Interviewer: The target is the anaerobic ribonucleoside-triphosphate reductase activating protein from Pseudomonadota: MQKLRYLHEEVVWIEVPGEVSLAYQFTGCPLRCKGCHSADTWKLGTGKQLSPDYFRQRLVQYQNLITCVLFMGGEWQSEQLLPYLRLAQEANLKTCLYTGLEKEEVPTELLPYLDYLKVGPWIAELGGLDNPNTNQRFIDQRTGAVLNHLFY

The starting design is a 94-residue minibinder: MPWREAERDYRVGDSLLRVRGVFRVEDGILIARITRLQYFDPSGRLVEVPYRLPDVIESVRKFFYAILRYVKENAEEFGVKAEDVDIQDYTANL

Where do they meet?

Designer: The binder's first helix lies against a target loop containing W13 and I14. Its fourth strand pairs with the target strand at V11, and binder Y51 and R52 reach another loop around target L65. All structures and binding effects here are predictions; none is measured.

Interviewer: Each candidate faces the incumbent, the best design so far. Binder R61 hydrogen-bonds to the target backbone at I14 and L150, while binder D86 grazes target H37. How do the predictions tag R61I/D86Q: better, worse or tie?

Designer: Far worse, with no reliable bound pose. Isoleucine cannot make arginine's side-chain hydrogen bonds, a plausible cause, though the pair doesn't isolate it.

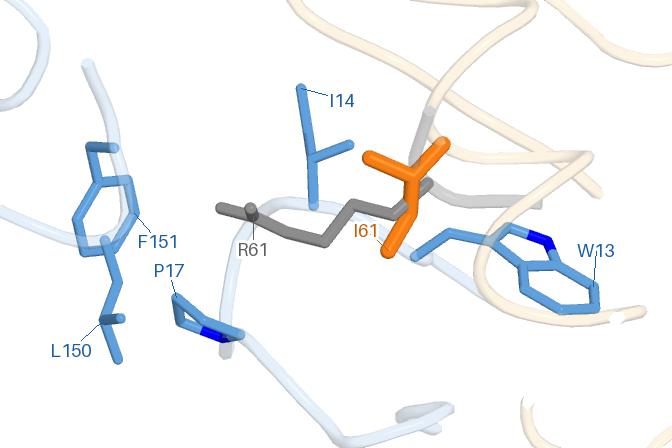
R61I, with the old side chain gray, the new one orange, and target W13, I14, P17, L150 and F151 blue. In every panel, a dashed line is a polar contact in that particular model; the discussion ignores those that don't recur across predictions.

Interviewer: Binder V60 rests on target W13, and binder D89 bonds to the backbone of target W13 and I14. Is V60F/D89P predicted to bind less well?

Designer: Yes, much less well, and no convincing complex emerges. Phenylalanine may crowd the tryptophan, proline may distort the strand, or both.

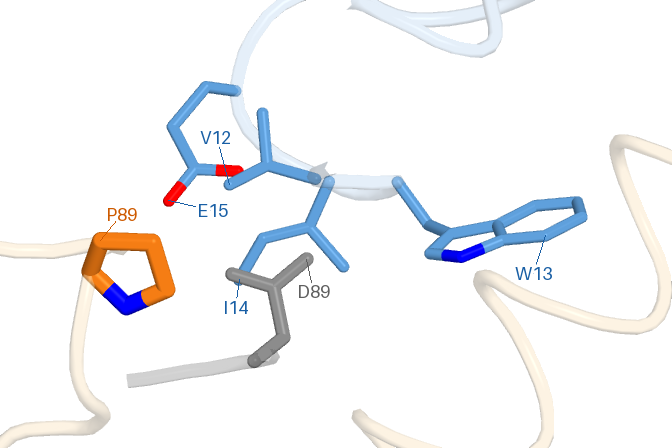
D89P laid onto the earlier pose, beside target V12 through E15.

Interviewer: Binder T91 pairs backbones with target V11 and hydrogen-bonds to target W13. Would T91F strengthen the modelled grip?

Designer: No, it weakens it greatly, leaving the binder's placement uncertain. A large ring probably cannot fit where the small, polar threonine sits.

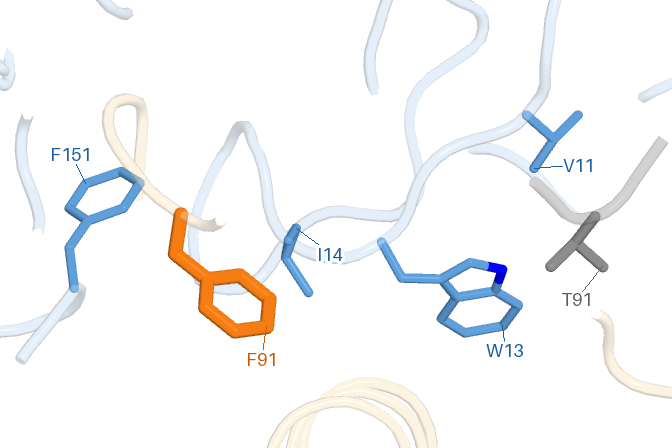
T91F laid onto the earlier pose, near target V11, W13, I14 and F151.

Interviewer: In the helix, binder I57 nestles against target W13, G18, E19 and V20. Is I57L a predicted gain in affinity?

Designer: No, a large loss. Leucine keeps target W13 and G18 but loses E19 and V20, and binder R61 leaves target P17. Both side chains are hydrophobic, so their branching seems to matter.

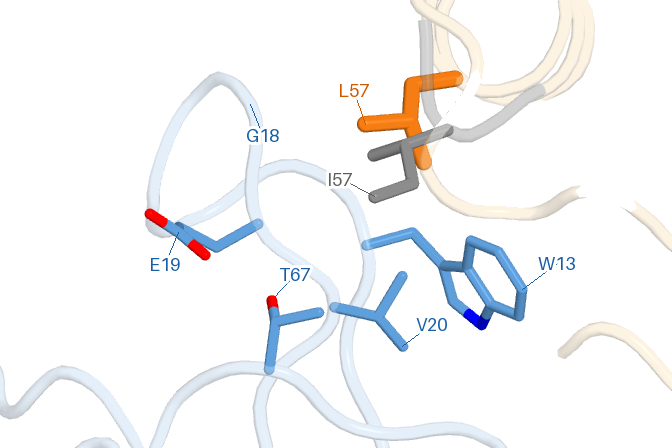
I57L among target W13, G18, E19, V20 and T67.

Interviewer: Binder R61 and Y65 both lean on target I14. In which direction does R61V/Y65I push predicted binding?

Designer: Sharply downward, without a dependable pose. Losing arginine's hydrogen bonds may contribute, and both replacements are beta-branched, which helices tend to dislike.

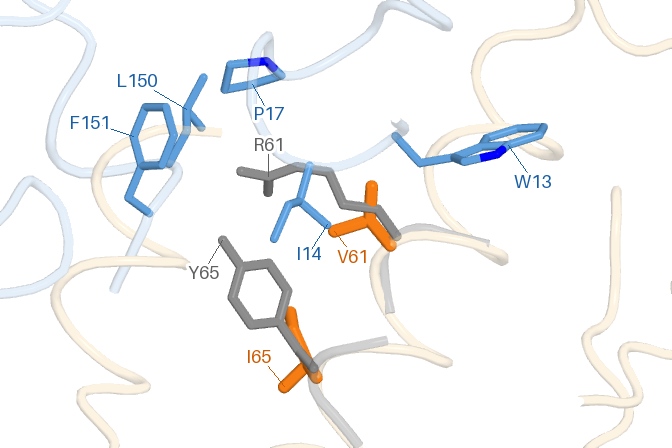
R61V/Y65I laid onto the earlier pose, near target I14, P17, L150 and F151.

Interviewer: Binder D89 also touches target V12 and lies near the like-charged E15, while binder Y90 covers target E10. Evaluate D89Y/Y90G: better binder, worse or equivalent?

Designer: About equivalent in prediction, so the incumbent stays. Y89 lies against target I14 and E15 without the old hydrogen bonds, and G90 hardly reaches E10. Relief of charge repulsion may offset those losses.

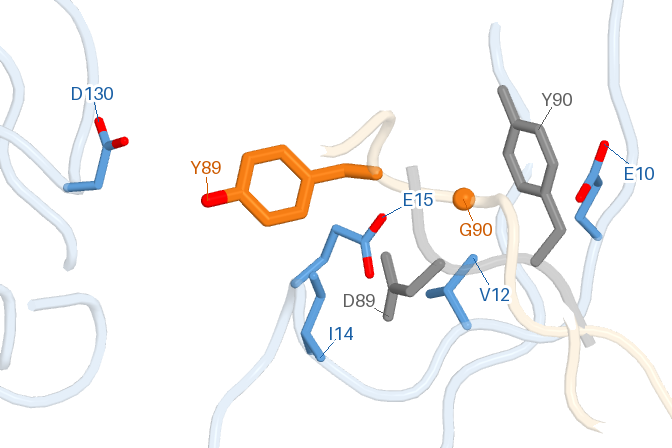
D89Y/Y90G near target E10, V12, I14 and E15, with the old binder laid onto the new pose.

Interviewer: Y65K replaces the binder ring that touches target I14. Better, worse or tie?

Designer: Predicted binding is much worse. Lysine finds no lasting contact, and binder R61 and D89 lose their bonds to the target I14 backbone. Nonpolar packing here may steady those neighbours.

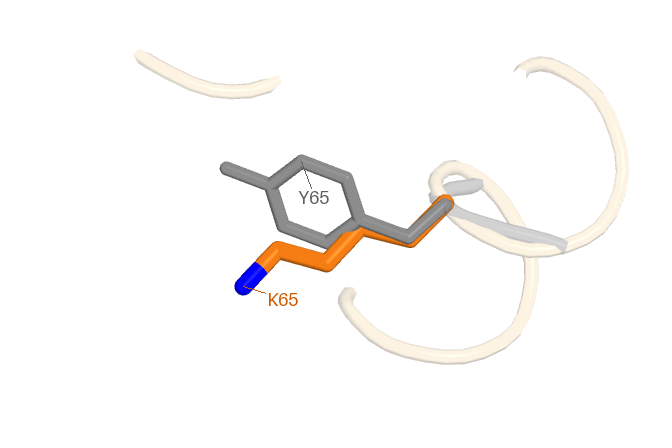
Y65K, with the old binder laid onto the new pose.

Interviewer: R61E reverses the charge facing the backbone of target I14 and L150. Is it expected to bind less well?

Designer: Yes, far less well, with no trustworthy pose. Backbone carbonyls need a hydrogen-bond donor, and glutamate, like isoleucine and valine, offers none, which probably explains it.

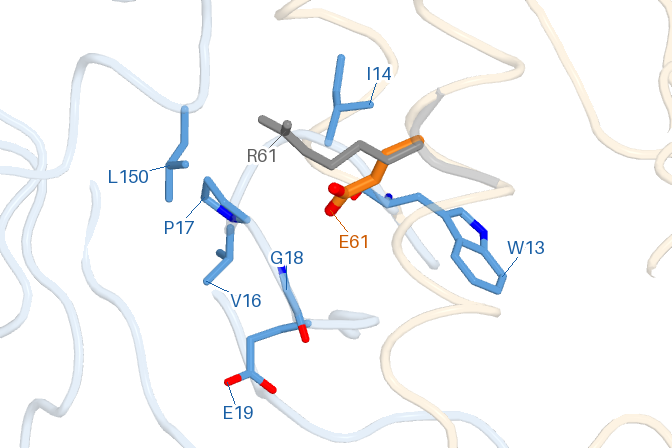
R61E laid onto the earlier pose, near target I14, P17, E19 and L150.

Interviewer: Y65F removes the hydroxyl from the binder ring against target I14. Would that strengthen the grip?

Designer: Yes, predicted binding strengthens, and this becomes the incumbent. F65 keeps target I14 and adds F151. A wholly nonpolar ring apparently suits that hydrophobic patch.

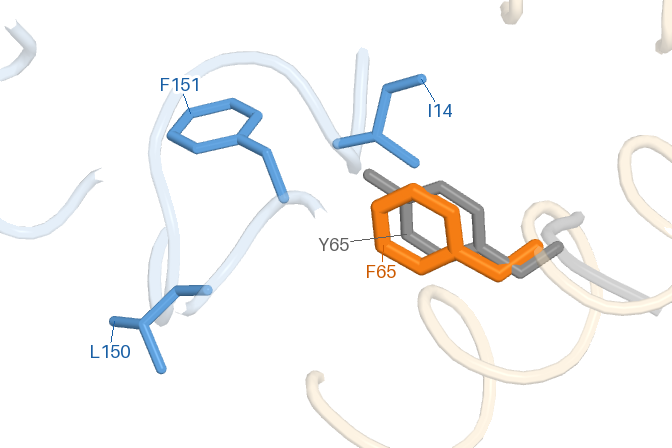
Y65F beside target I14, L150 and F151.

Interviewer: Binder I57 sits against the target loop around G18, and binder F64 covers target W13 and I14. Does I57R/F64Q gain affinity?

Designer: No, computed affinity falls steeply, and no pose is credible. Both changes put polar groups where hydrophobic ones packed, so either could be responsible.

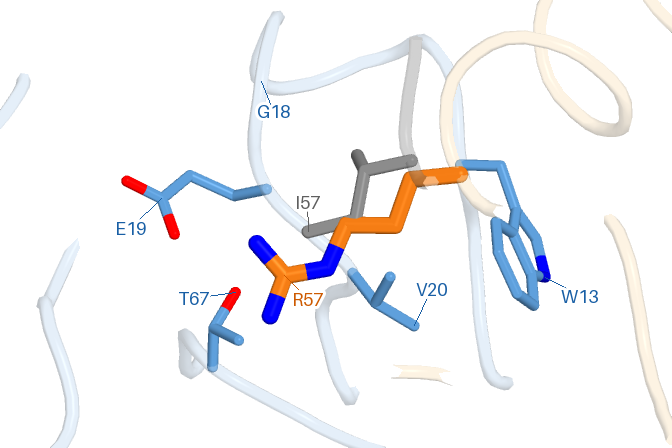
I57R among target W13, G18, E19, V20 and T67.

Interviewer: Binder D89 touches target V12 and I14 and bonds to the W13 backbone. Which way does D89V push binding?

Designer: Downward, in the prediction. Valine retains only target I14, and binder I57 slips off target W13. The lost contacts may matter, although D89Y/Y90G gives up the same hydrogen bond without a net cost.

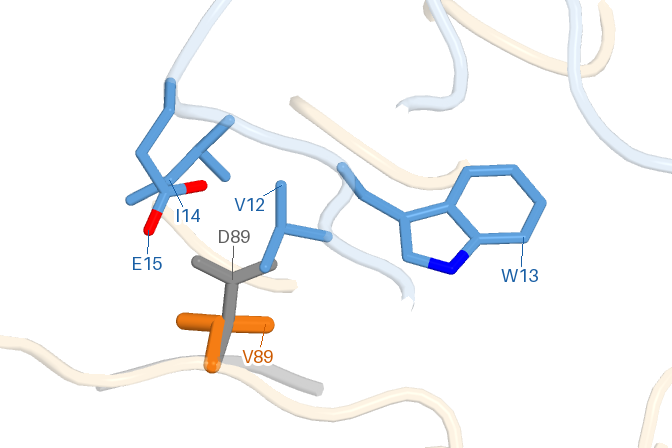
D89V beside target V12 through E15.

Interviewer: In the binder, helix residue L68 has no stable target contact, and strand residue D86 only brushes target H37. How do you evaluate L68K/D86Q?

Designer: A better predicted binder, and both changes carry forward. K68 forms a salt bridge with target D130, while Q86 skims target W122. The new charge pair is the likelier cause, but no candidate tests it alone.

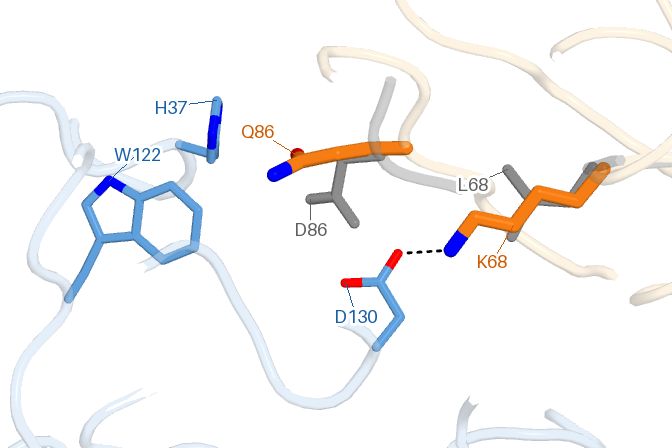
L68K/D86Q with target H37, W122 and D130.

Interviewer: On the fourth strand, binder I87 just reaches target I14. Which tag does I87R get?

Designer: Worse, as modelled. Arginine only grazes target D130, while binder D89 loses target I14 and binder Y90 loses target E10. Isoleucine may help hold this strand in position.

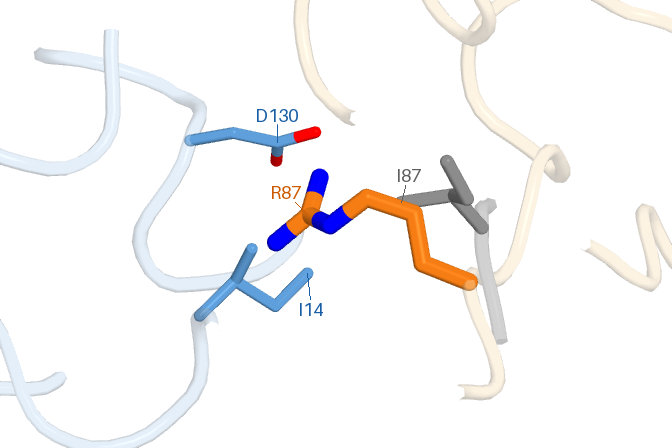
I87R near target I14 and D130.

Interviewer: Binder V22, on the second strand, makes no persistent target contact. Does V22S bind less well than the incumbent?

Designer: No, it is predicted to bind better, and it takes over. Serine makes no persistent contact either, and binder D89 loses a bond to the target I14 backbone. The contacts don't explain this gain.

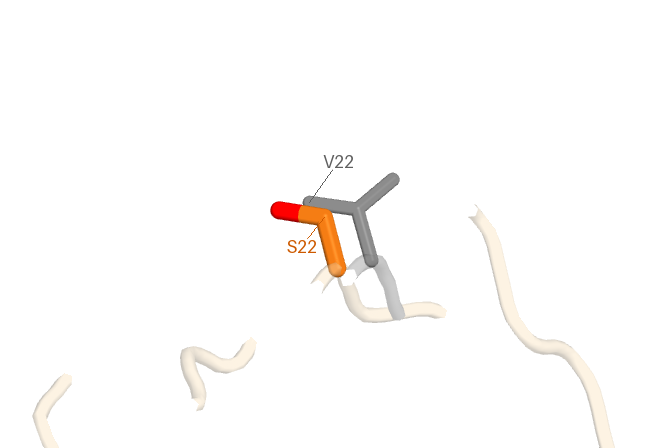
V22S, with no target residue close enough to draw.

Interviewer: Binder D89 bonds to the target W13 backbone, with acidic target E15 nearby. Would D89N strengthen the grip?

Designer: No, predicted binding stays roughly where it is, so aspartate remains. Asparagine preserves the packing and backbone bond and adds a hydrogen bond to target E15. The tie suggests that the repulsion costs little.

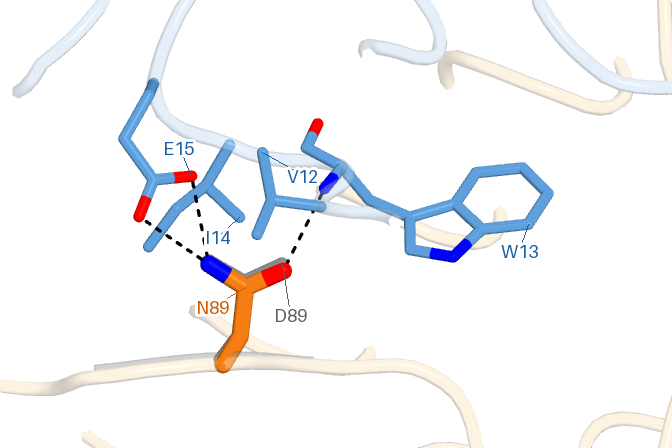
D89N beside target V12 through E15.

Interviewer: From the third strand, binder L37 presses on target W13. Is L37Y an affinity gain?

Designer: No, it reduces predicted affinity. Tyrosine keeps that packing and adds a hydrogen bond to W13, and binder D89 regains its bond to target I14. These contacts don't account for the loss, though the ring may be too bulky.

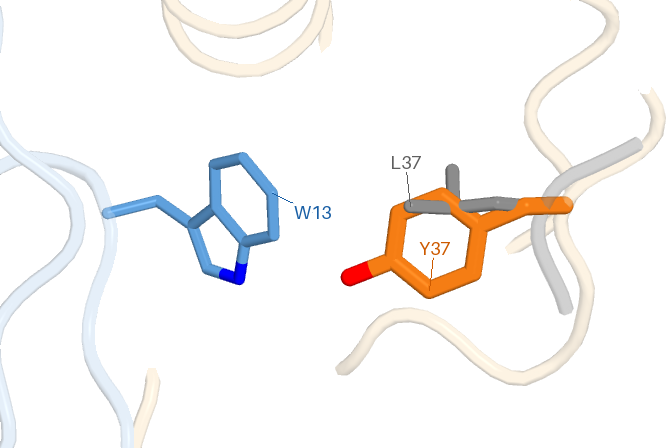
L37Y against target W13.

Interviewer: Binder T91 hydrogen-bonds to target V11 and W13. In which direction does T91Q move predicted binding?

Designer: Far downward. The pose shifts, Q91 makes a backbone hydrogen bond with target E10 instead, and binder Y51 and R52 leave target L65. Taken with T91F, this suggests that compact threonine keeps the strands aligned.

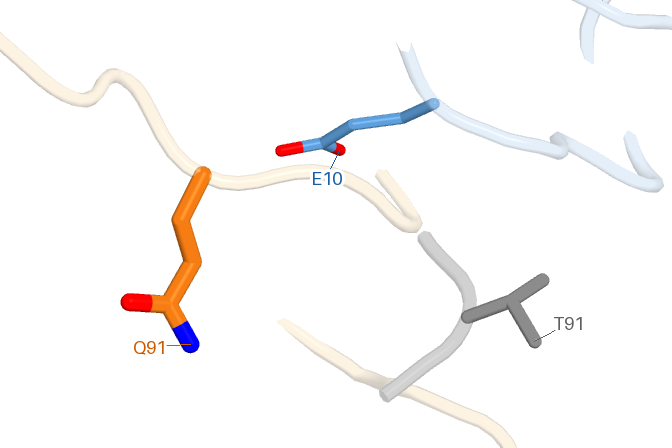
T91Q near target E10, with the old binder laid onto the new pose.

Interviewer: Binder V60 touches target W13, whose backbone binder D89 holds. Is V60T/D89Y better, worse or equivalent?

Designer: A far worse predicted binder. T60 still meets target W13, but Y89 touches only target I14. Since D89Y/Y90G ties, I suspect threonine's polarity beside the tryptophan, though the backgrounds differ and neither change is isolated.

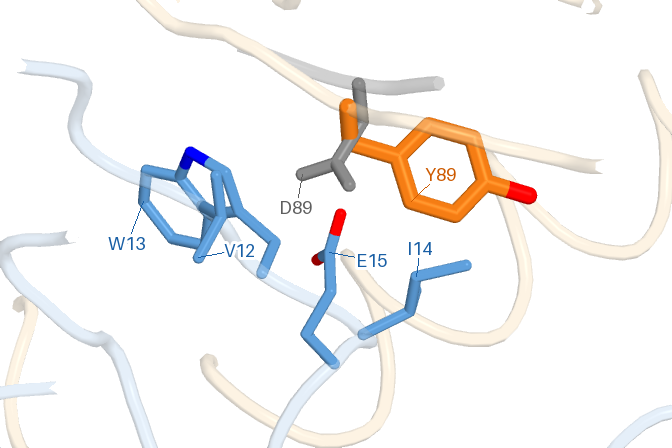
D89Y beside target V12 through E15.

Interviewer: Which design is best overall?

Designer: The one carrying V22S/Y65F/L68K/D86Q, predicted to bind far better than the start: MPWREAERDYRVGDSLLRVRGSFRVEDGILIARITRLQYFDPSGRLVEVPYRLPDVIESVRKFFFAIKRYVKENAEEFGVKAEDVQIQDYTANL

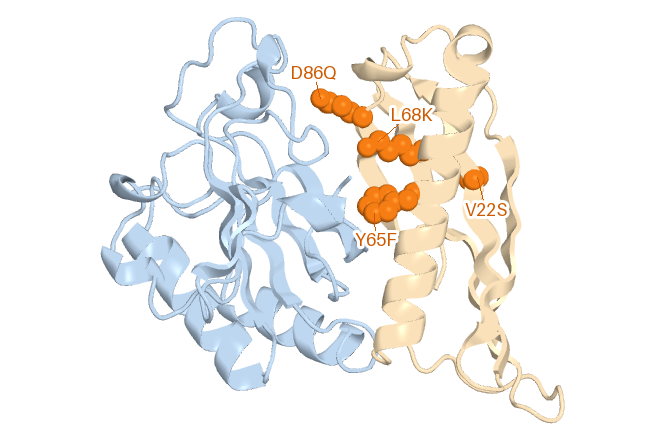
The final complex, with the target pale blue, the binder pale orange and side chains that differ from the start as orange spheres.

Interviewer: What does this target want from a binder?

Designer: The predictions favor closely fitted hydrophobic side chains around target W13, I14 and the adjoining loop: leucine at binder position 37, isoleucine at 57 and phenylalanine at 65. Binder V60 and F64 probably belong with them, though they change only in pairs.

Around that core, they favor binder R61 donating hydrogen bonds to the target backbone, binder T91 pairing with target V11, and probably binder K68 facing target D130. In the binder, position 89 accepts aspartate or asparagine, 87 prefers isoleucine to arginine, and 22 prefers serine to valine for unclear reasons.

They disfavor removing the donor at 61, enlarging 91 or 37, and placing lysine at 65 or valine at 89. Even moving a methyl branch at 57 is predicted to be costly, so shape appears to matter here along with hydrophobicity.